Target, a DUF4262 domain-containing protein from Streptomyces (possibly a single domain of it): MNSSDSAIQLKIGRDVESVGWSWIWVFDPGEPAVPSFAYTIGLVRTFSHPEVVVVGLPESTSHAVLEAVFDSVESGARYASGSVSDEIINGFSVRFEDVSSALAEENLVQAFVFNYGEVDVLQMVWPEKSGKFPGDDGAPSWLEERQKLHS

Starting binder, a 64-residue minibinder: QYDEDDEERMEQLIEALEELKEKNPGMSDDKIVITAFLKLFDDDEREWQIFDEAVEWWKAKNKQ

The two are predicted to dock like this:
């Protein structure tokens, strides 16, 4: 771990202690075709709830979504793979899906470090503006491509 | 950075956020941001960058 990672972990620790969670936004300017993503850190420790990743949203929107997820979990909501919620985005349902351990380890690096290894992760899947999810009849192909975590 | 078309689009996005707030006075700023993105999003990476800046400007304005 380099000194930059140590500073990030100190900030994460302070956030989790003071407000119960933290989050990371990840983008790679060298690979613009790979979607950016954001994920929570501290939901496991604070609530015994999987961390949540959202993929393919702008940074401001990603933060807003993860804060809404934190708020709902803090209020007692518990999500699992297959869960659907209409509490995160007004006027839309969202869907939660398991992230494989391999993808979680490769992508949610700071959550892995914070939790000393294995971490359960759900991806929050968001719909396009008519409310269709990836794979639904009539859903545009970009919707699935936009929300893919990469190895 | 931004050209005149980008500035015009940013102003349009700020106006859309303001309209959503006005029509939904009980909705939190975060939920307004999410709702605006989903209602306005097309697969356009340039619009995402402009959207992020519009949101930051709009939130800063709301705190005054």
């Amino acid at each position: 771990m380099n000194s930059s990672d140590s500073a990030i972990q100190l900030k994460i620790g302070r956030d989790v202690e003071s407000v119960g969670w933290s989050w990371i936004w990840v983008f790679d300017p060298g690979e613009p075709a790979v979607p950016s993503f954001a994920y929570t850190i501290g939901l496991v420790r604070t609530f015994s709830h999987p961390e949540v990743v959202v993929v393919g949203l702008p940074e401001s929107t990603s933060h807003a979504v993860l804060e809404a997820v934190f708020d709902s979990v803090e209020s007692g909501a518990r999500y699992a793979s297959g869960s659907v919620s209409d509490e995160i985005i007004n006027g839309f349902s969202v869907r939660f899906e398991d992230v494989s351990s391999a993808l979680a380890e490769e992508n949610l690096v700071q959550a892995f470090v914070f939790n000393y290894g294995e971490v359960d992760v759900l991806q929050m899947v968001w719909p396009e503006k008519s409310g269709k999810f990836p794979g639904d009849d009539g859903a545009p192909s970009w919707l699935e491509e936009r929300q893919k975590l990469h190895s | 950075q931004y050209d005149e078309d980008d500035e015009e689009r940013m102003e349009q996005l700020i106006e859309a956020l303001e309209e959503l707030k006005e029509k939904n006075p009980g909705m939190s700023d975060d939920k307004i941001v999410i709702t605006a993105f989903l209602k306005l999003f097309d697969d356009d990476e340039r619009e995402w960058q402009i959207f992020d800046e519009a949101v930051e400007w709009w939130k800063a304005k709301n705190k005054q």

The site comprised target residues Gly56 to Pro58, the helix that followed them, loop residues Glu87 to Phe92 and Trp126 to Lys129, and the helical residues Trp142 and Arg146. The binder faced it mainly with helix 2, helix 3 and the loop between them. All structures and binding effects described here were computed, and none was measured. Mutations refer to the binder, and each variant was built on and compared with the current lead, initially the starting design.

Variant 1 combined p.Val33Arg, p.Phe37Tyr and p.Val55Leu, and predicted affinity decreased. In helix 2, Val33 had grazed target Ser60 and Thr61, and Phe37 had rested against Leu57, Pro58 and Thr61; Val55 in helix 3 had met Ser60. The variant could not be placed reliably, and the effects of added charge, polarity and bulk were inseparable.

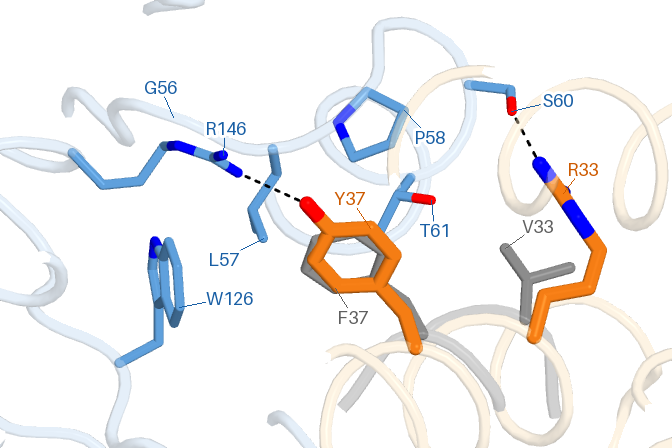
Mutations p.Phe37Tyr and p.Val33Arg near target Leu57, Pro58, Ser60 and Thr61, with old side chains gray, new ones orange and target residues blue. Dashes in these pictures mark polar contacts in a single prediction; the text goes by what most predictions agree on, which may be fewer bonds.

Variant 2, p.Asp52Tyr, was predicted to be deleterious. From helix 3, Asp52 had hydrogen-bonded to both the backbone and side chain of target Ser60. The new binding mode was uncertain, but a bulky phenol would probably struggle to replace a compact carboxylate there.

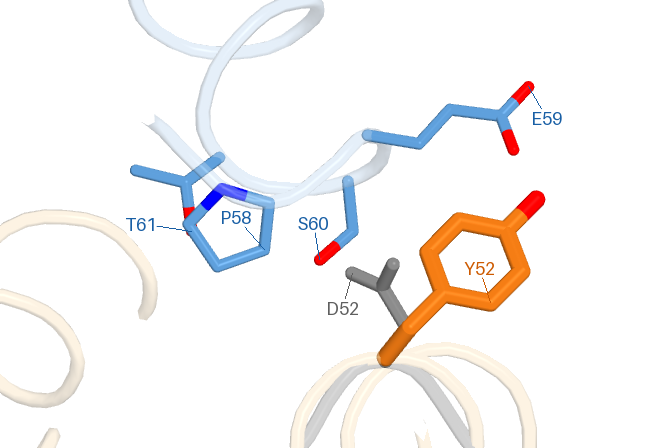
Mutation p.Asp52Tyr, overlaid on the earlier design's pose, near target Glu59, Ser60 and Thr61.

With p.Ile34Leu, variant 3 scored below the current lead. Ile34 in helix 2 had nestled against target Ala64, Val65 and Ile89. No dependable pose emerged for leucine, an equally hydrophobic isomer, suggesting that side-chain shape mattered.

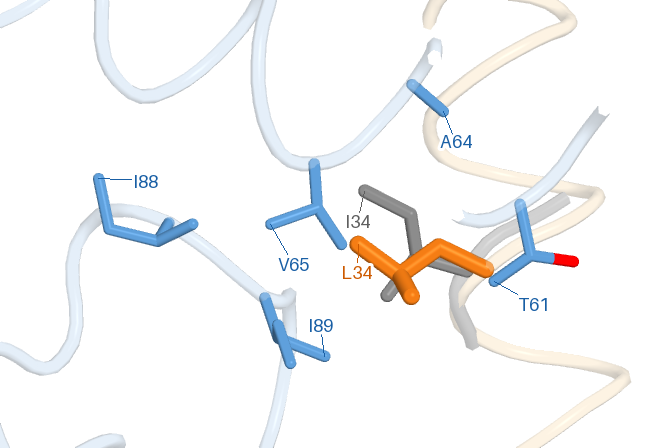
Mutation p.Ile34Leu beside target Ala64, Val65 and Ile89.

Variant 4 carried p.Trp48Phe, and computed binding went up sharply. In helix 3, Phe48 kept the tryptophan's contacts with target Gly56, Pro58 and Arg146 and added Leu57. Binder Phe41, Asp42 and Phe51 gained contacts with Arg146, Lys129 and Pro58, respectively, so the smaller ring may have let its neighbors settle closer. This variant became the current lead.

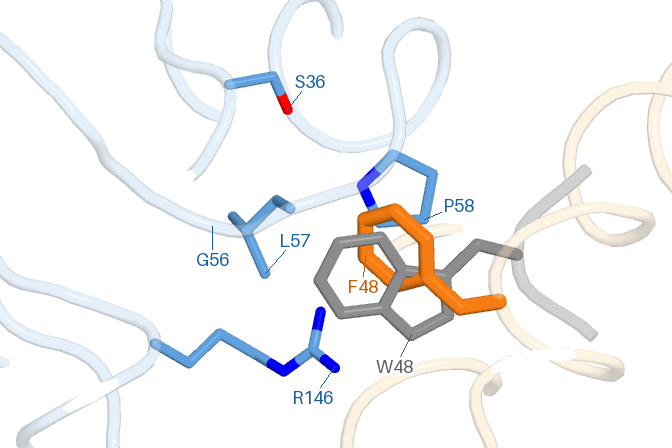
Mutation p.Trp48Phe among target Gly56, Leu57, Pro58 and Arg146.

Variant 5, p.Asp43Gly, was a poorer predicted binder. The loop aspartate had lain against target Trp142 and formed a salt bridge with Arg146. Glycine only brushed Trp142, and binder Asp42 lost its contact with Lys129. The missing charge and a looser loop could both have contributed.

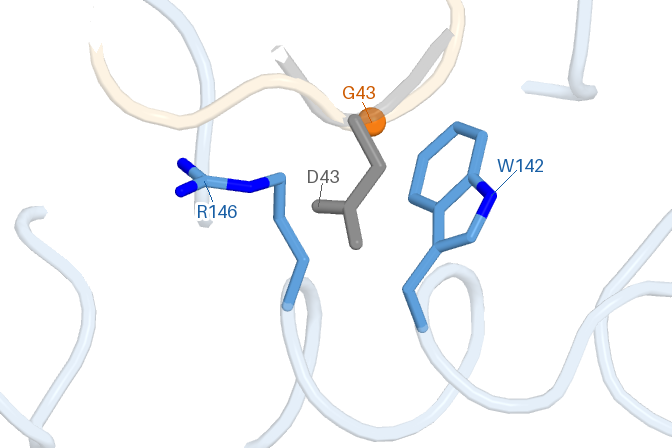
Mutation p.Asp43Gly near target Trp142 and Arg146.

In variant 6, p.Ile34Met, p.Leu38Phe and p.Phe48Gln together lowered predicted affinity greatly. Met34 exchanged target Ile89 for Thr61, while Phe38 in helix 2 added Leu57, Thr61 and Val65 to the leucine's partners. Gln48 hydrogen-bonded to Arg146 but gave up the ring's packing. Binder Met27, Asp30 and Lys31 also lost contacts, hinting that helix 2 had shifted.

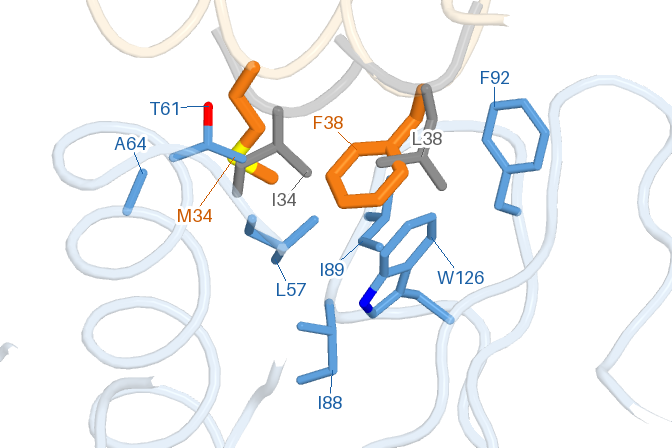
Mutations p.Leu38Phe and p.Ile34Met near target Leu57, Thr61, Ala64, Ile89 and Phe92.

Computed binding went down in variant 7, p.Phe41Met. The loop phenylalanine had leaned on target Trp142 and Arg146, whereas methionine held no stable contact. Binder Lys39, Asp42 and Phe48 also lost contacts, although Asp52 and Val55 gained some. A flat ring probably suited the indole and guanidinium groups better than a flexible chain.

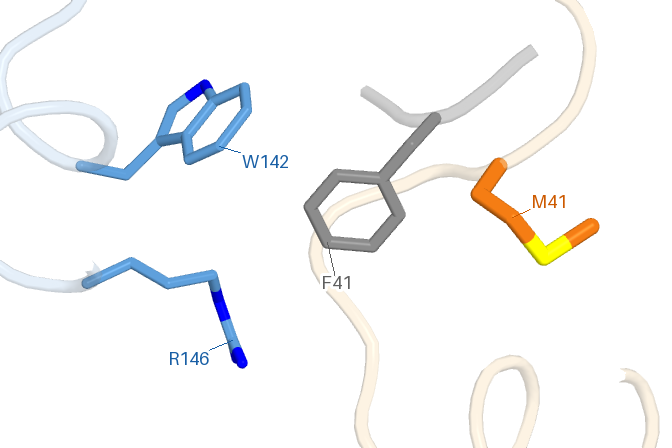
Mutation p.Phe41Met near target Trp142 and Arg146.

Variant 8, p.Asp42Glu, was predicted to be strongly deleterious. Asp42 in the loop had touched target Lys129, but glutamate found no lasting partner. Because the charge was unchanged, the extra methylene presumably misplaced the carboxylate or disturbed the loop.

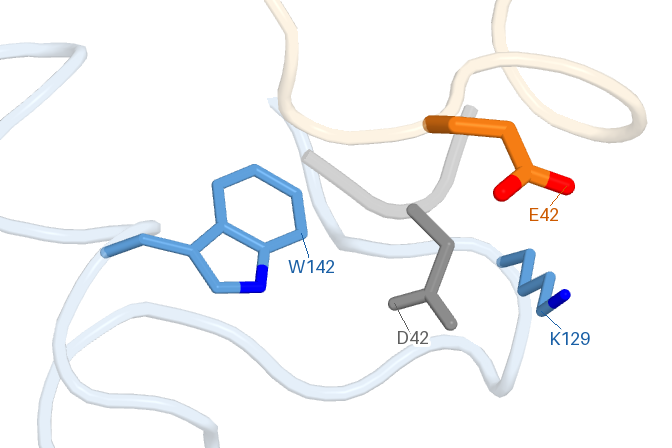
Mutation p.Asp42Glu near target Lys129 and Trp142.

Variant 9 carried p.Leu38Phe alone and scored below the current lead. The ring retained target Ile89, Phe92 and Trp126 and reached Leu57, but binder Met27, Lys39 and Phe41 lost contacts with Asn90, Phe92 and Arg146, respectively. Extra bulk here seemed to come at the expense of the surrounding fit.

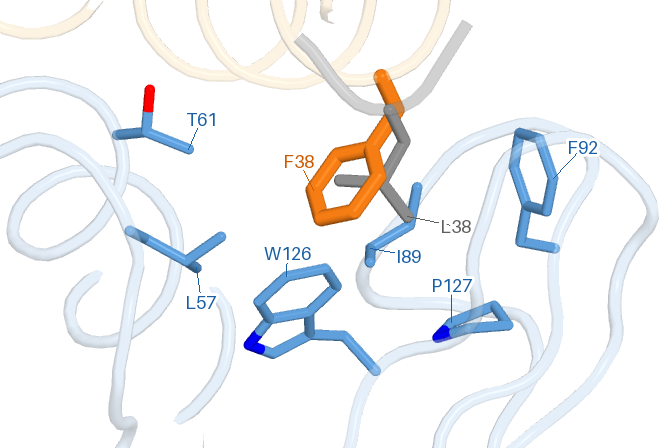
Mutation p.Leu38Phe among target Leu57, Ile89, Phe92 and Trp126.

Variant 10, with p.Ile34Phe, p.Leu38Gly and p.Phe48Tyr, was a much poorer predicted binder. Its placement was unreliable, and no single cause could be assigned. It put a ring where isoleucine had met target Val65 and Ile89, removed the side chain facing Phe92, and added a hydroxyl to the ring that had faced Pro58.

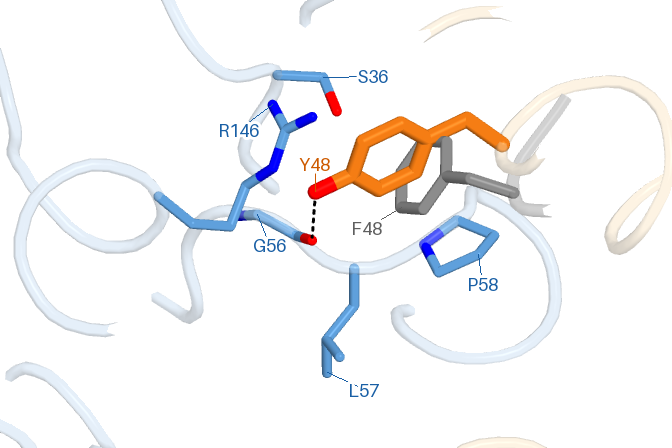
Mutation p.Phe48Tyr near target Gly56, Leu57, Pro58 and Arg146.

Predicted affinity fell steeply for variant 11, which carried p.Phe37Leu, p.Phe48Asp and p.Val55Leu. Both phenylalanines had covered target Leu57 and Pro58, with Phe37 also reaching Thr61 and Trp126, while Val55 had only skimmed Ser60. No trustworthy complex was obtained, plausibly because that hydrophobic patch lost both rings.

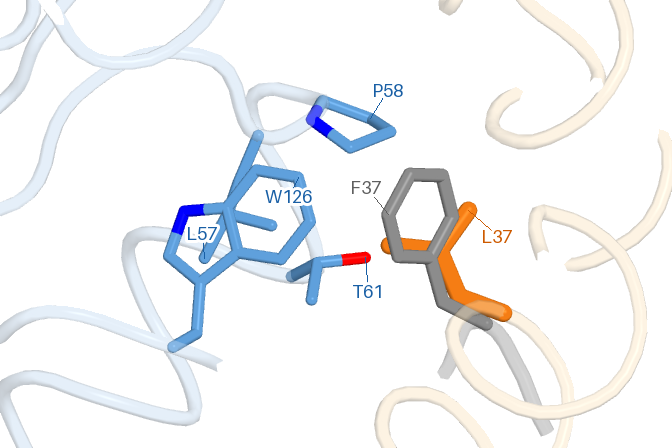
Mutation p.Phe37Leu, overlaid on the earlier design's pose, near target Leu57, Pro58, Thr61 and Trp126.

Variant 12, p.Leu40Val, was predicted to be roughly neutral and was not retained. Either side chain at this helix 2 position made only glancing contact with target Lys129, consistent with a peripheral role. Binder Ile34 gained a contact with Thr61 without evident benefit.

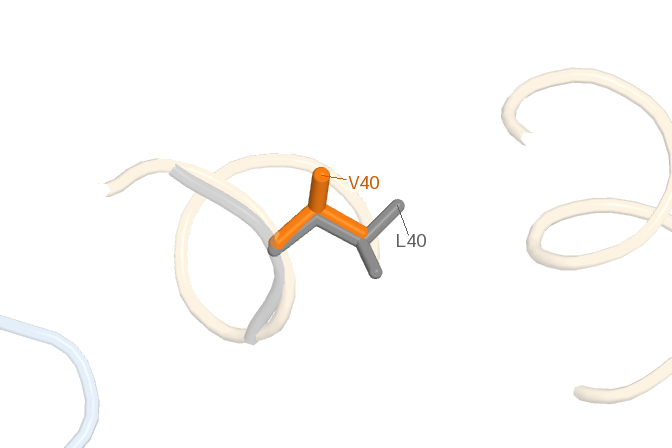
Mutation p.Leu40Val, with no target residue close enough to be drawn.

For variant 13, combining p.Lys39Pro, p.Asp43Asn and p.Glu45Leu, computed binding went down markedly. Binder Asp43 and Glu45 had each formed a salt bridge with target Arg146; these became a hydrogen bond and a nonpolar contact, respectively. Pro39 still touched Phe92, as lysine had, but may have strained helix 2. Either the lost charges or the proline could have been responsible.

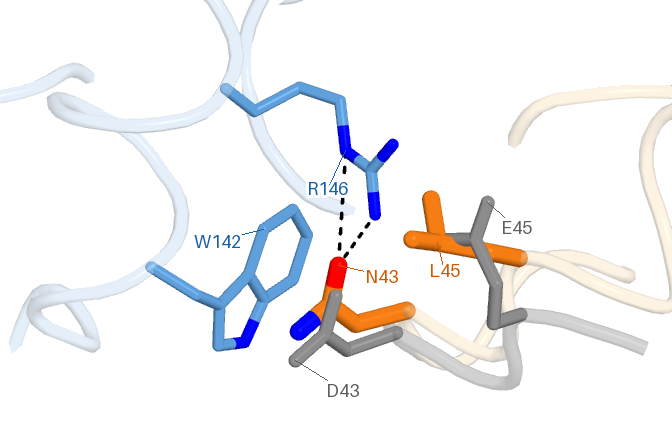
Mutations p.Asp43Asn and p.Glu45Leu near target Trp142 and Arg146.

Variant 14 introduced p.Asp30Gln, p.Ile34Arg and p.Leu38Pro and scored far below the current lead. Its binding mode was unresolved. Any relief of repulsion between binder Asp30 and target Glu67 was probably outweighed by a charge facing Val65 and Ile89, a proline within helix 2, or both.

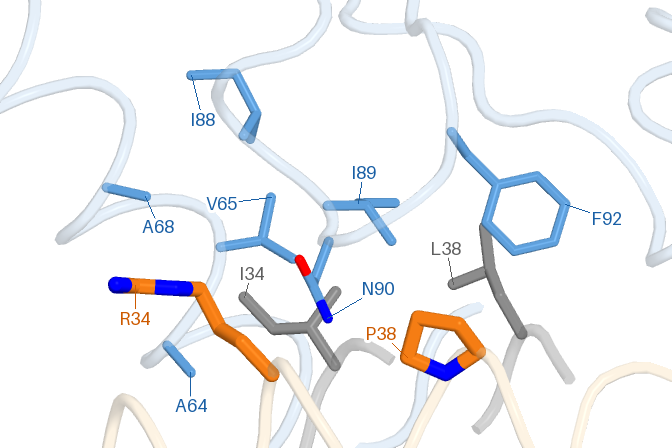
Mutations p.Ile34Arg and p.Leu38Pro near target Ala64, Val65, Ile89 and Phe92.

In variant 15, p.Phe41Tyr, p.Asp42Asn and p.Phe48Leu were jointly predicted to be highly deleterious. Tyr41 preserved contact with target Trp142 and Arg146, but Asn42 let go of Lys129, and Leu48 kept only Pro58. The salt bridge from binder Asp43 to Arg146 also disappeared, so several losses may have added up.

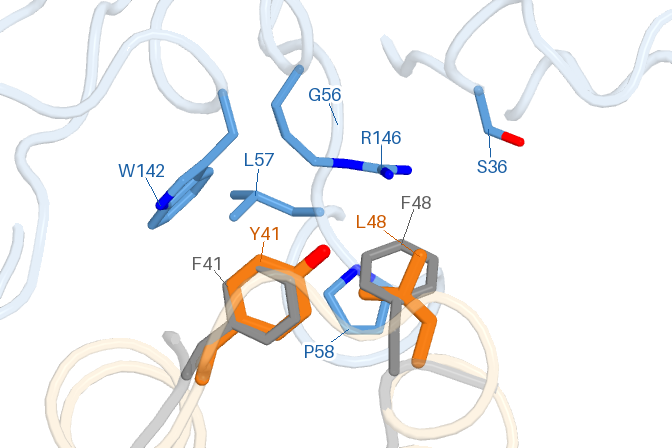
Mutations p.Phe48Leu and p.Phe41Tyr near target Leu57, Pro58, Trp142 and Arg146.

Variant 16 carried p.Asp30Glu, p.Phe41Leu and p.Asp43Asn, and predicted affinity decreased substantially. Glu30 came into contact with the like-charged target Glu67. Leu41 failed to hold Trp142 or Arg146, and Asn43 kept Trp142 but lost the salt bridge. These changes echoed the single mutations at positions 41 and 43, although their shares were not isolated.

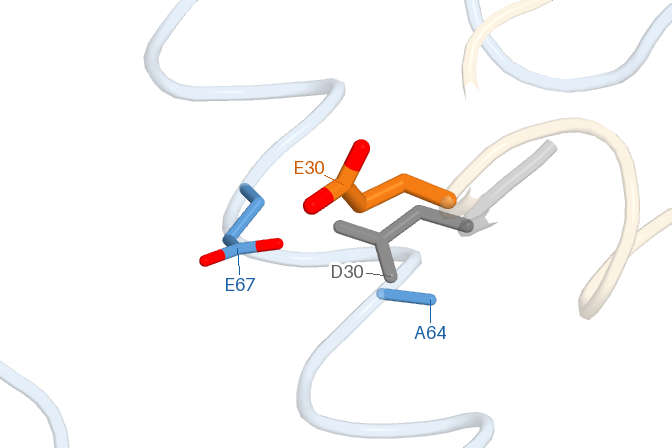
Mutation p.Asp30Glu beside target Ala64 and Glu67.

Variant 17, p.Leu38Val, was a better predicted binder. Valine kept target Ile89 and Phe92 and traded Trp126 for Pro127. Binder Lys31 gained contact with Ile88, and Thr35 met Asn90 and hydrogen-bonded to its backbone. The shorter side chain may have let helix 2 approach this target loop, in keeping with the penalty for phenylalanine. The variant became the current lead.

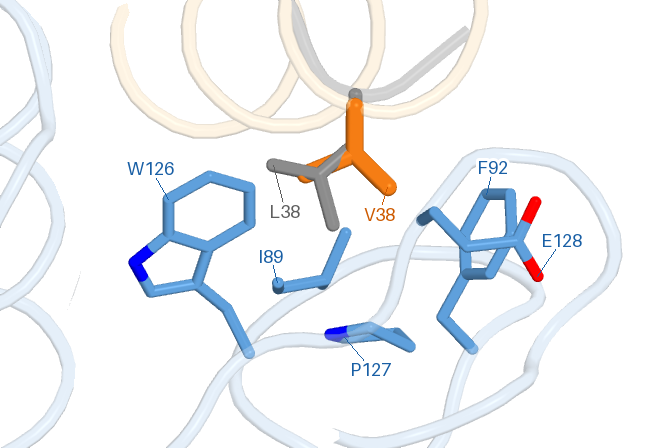
Mutation p.Leu38Val among target Ile89, Phe92, Trp126 and Pro127.

With p.Asn24Arg, p.Lys31Ile and p.Lys39Arg, variant 18 raised computed binding. Arg24, in a loop, remained at the fringe of target Asn90. In helix 2, Ile31 kept a hydrophobic contact with Ile88 but gave up the lysine's hydrogen bond to the Glu87 backbone, while Arg39 kept Phe92 and added a hydrogen bond to Asn90. Binder Val33 and Thr35 gained contacts with Ala64 and Ile89, respectively, although Asp30 neared the like-charged Asp71. No mutation could be credited individually, and all were retained.

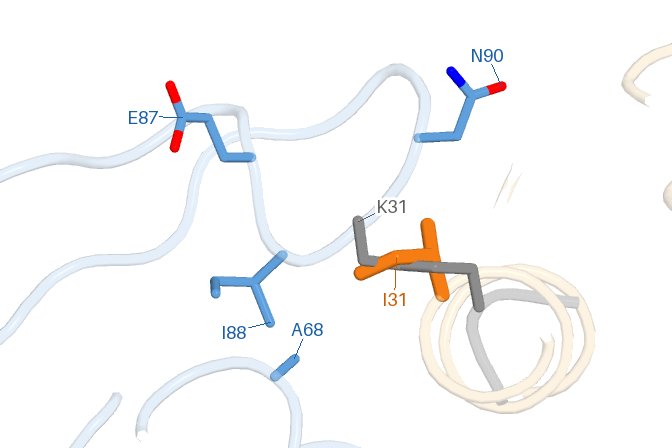
Mutation p.Lys31Ile near target Ala68, Glu87, Ile88 and Asn90.

Variant 18 was the best design overall, with a confidently modelled interface and much higher predicted affinity than the start. It carried p.Asn24Arg, p.Lys31Ile, p.Leu38Val, p.Lys39Arg and p.Trp48Phe.

Final binder: QYDEDDEERMEQLIEALEELKEKRPGMSDDIIVITAFVRLFDDDEREFQIFDEAVEWWKAKNKQ

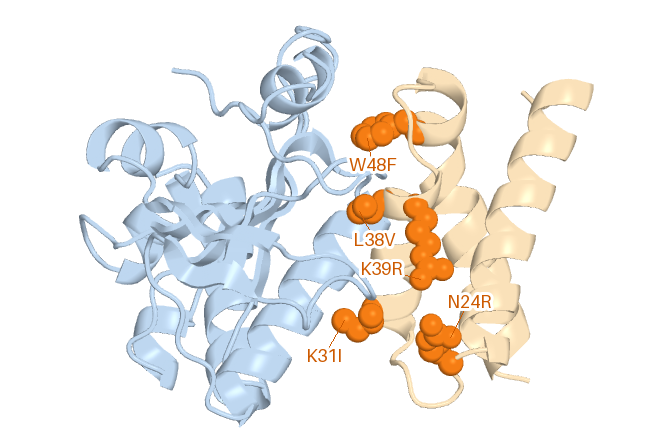
The final complex, with the target pale blue, the binder pale orange and side chains differing from the start as orange spheres.

The predictions favored closely fitted hydrophobic side chains at the center of the interface. Phenylalanine at binder position 48, against target Gly56 to Pro58 and Arg146, gave the largest computed gain. Ile34 suited Ala64, Val65 and Ile89; the compact Val38 suited Ile89 and Phe92; and Phe41 suited Trp142 and Arg146. Phe37 covered Leu57 and Pro58, although it was replaced only in combinations.

Around this core, the predictions favored aspartates at binder positions 42, 43 and 52, facing target Lys129, Arg146 and Ser60. Glu45 also paired with Arg146, Thr35 and Arg39 hydrogen-bonded to Asn90, and Ile31 met Ile88, but their individual values were not established. Position 40 tolerated a smaller side chain. The models argued against extra bulk at positions 38, 48 and 52, removal of the ring at 41 or the acid at 43, and even the conservative exchanges p.Ile34Leu and p.Asp42Glu. Prolines in helix 2 and polar residues at positions 34 and 48 appeared only in combinations, all of which had much lower predicted affinity.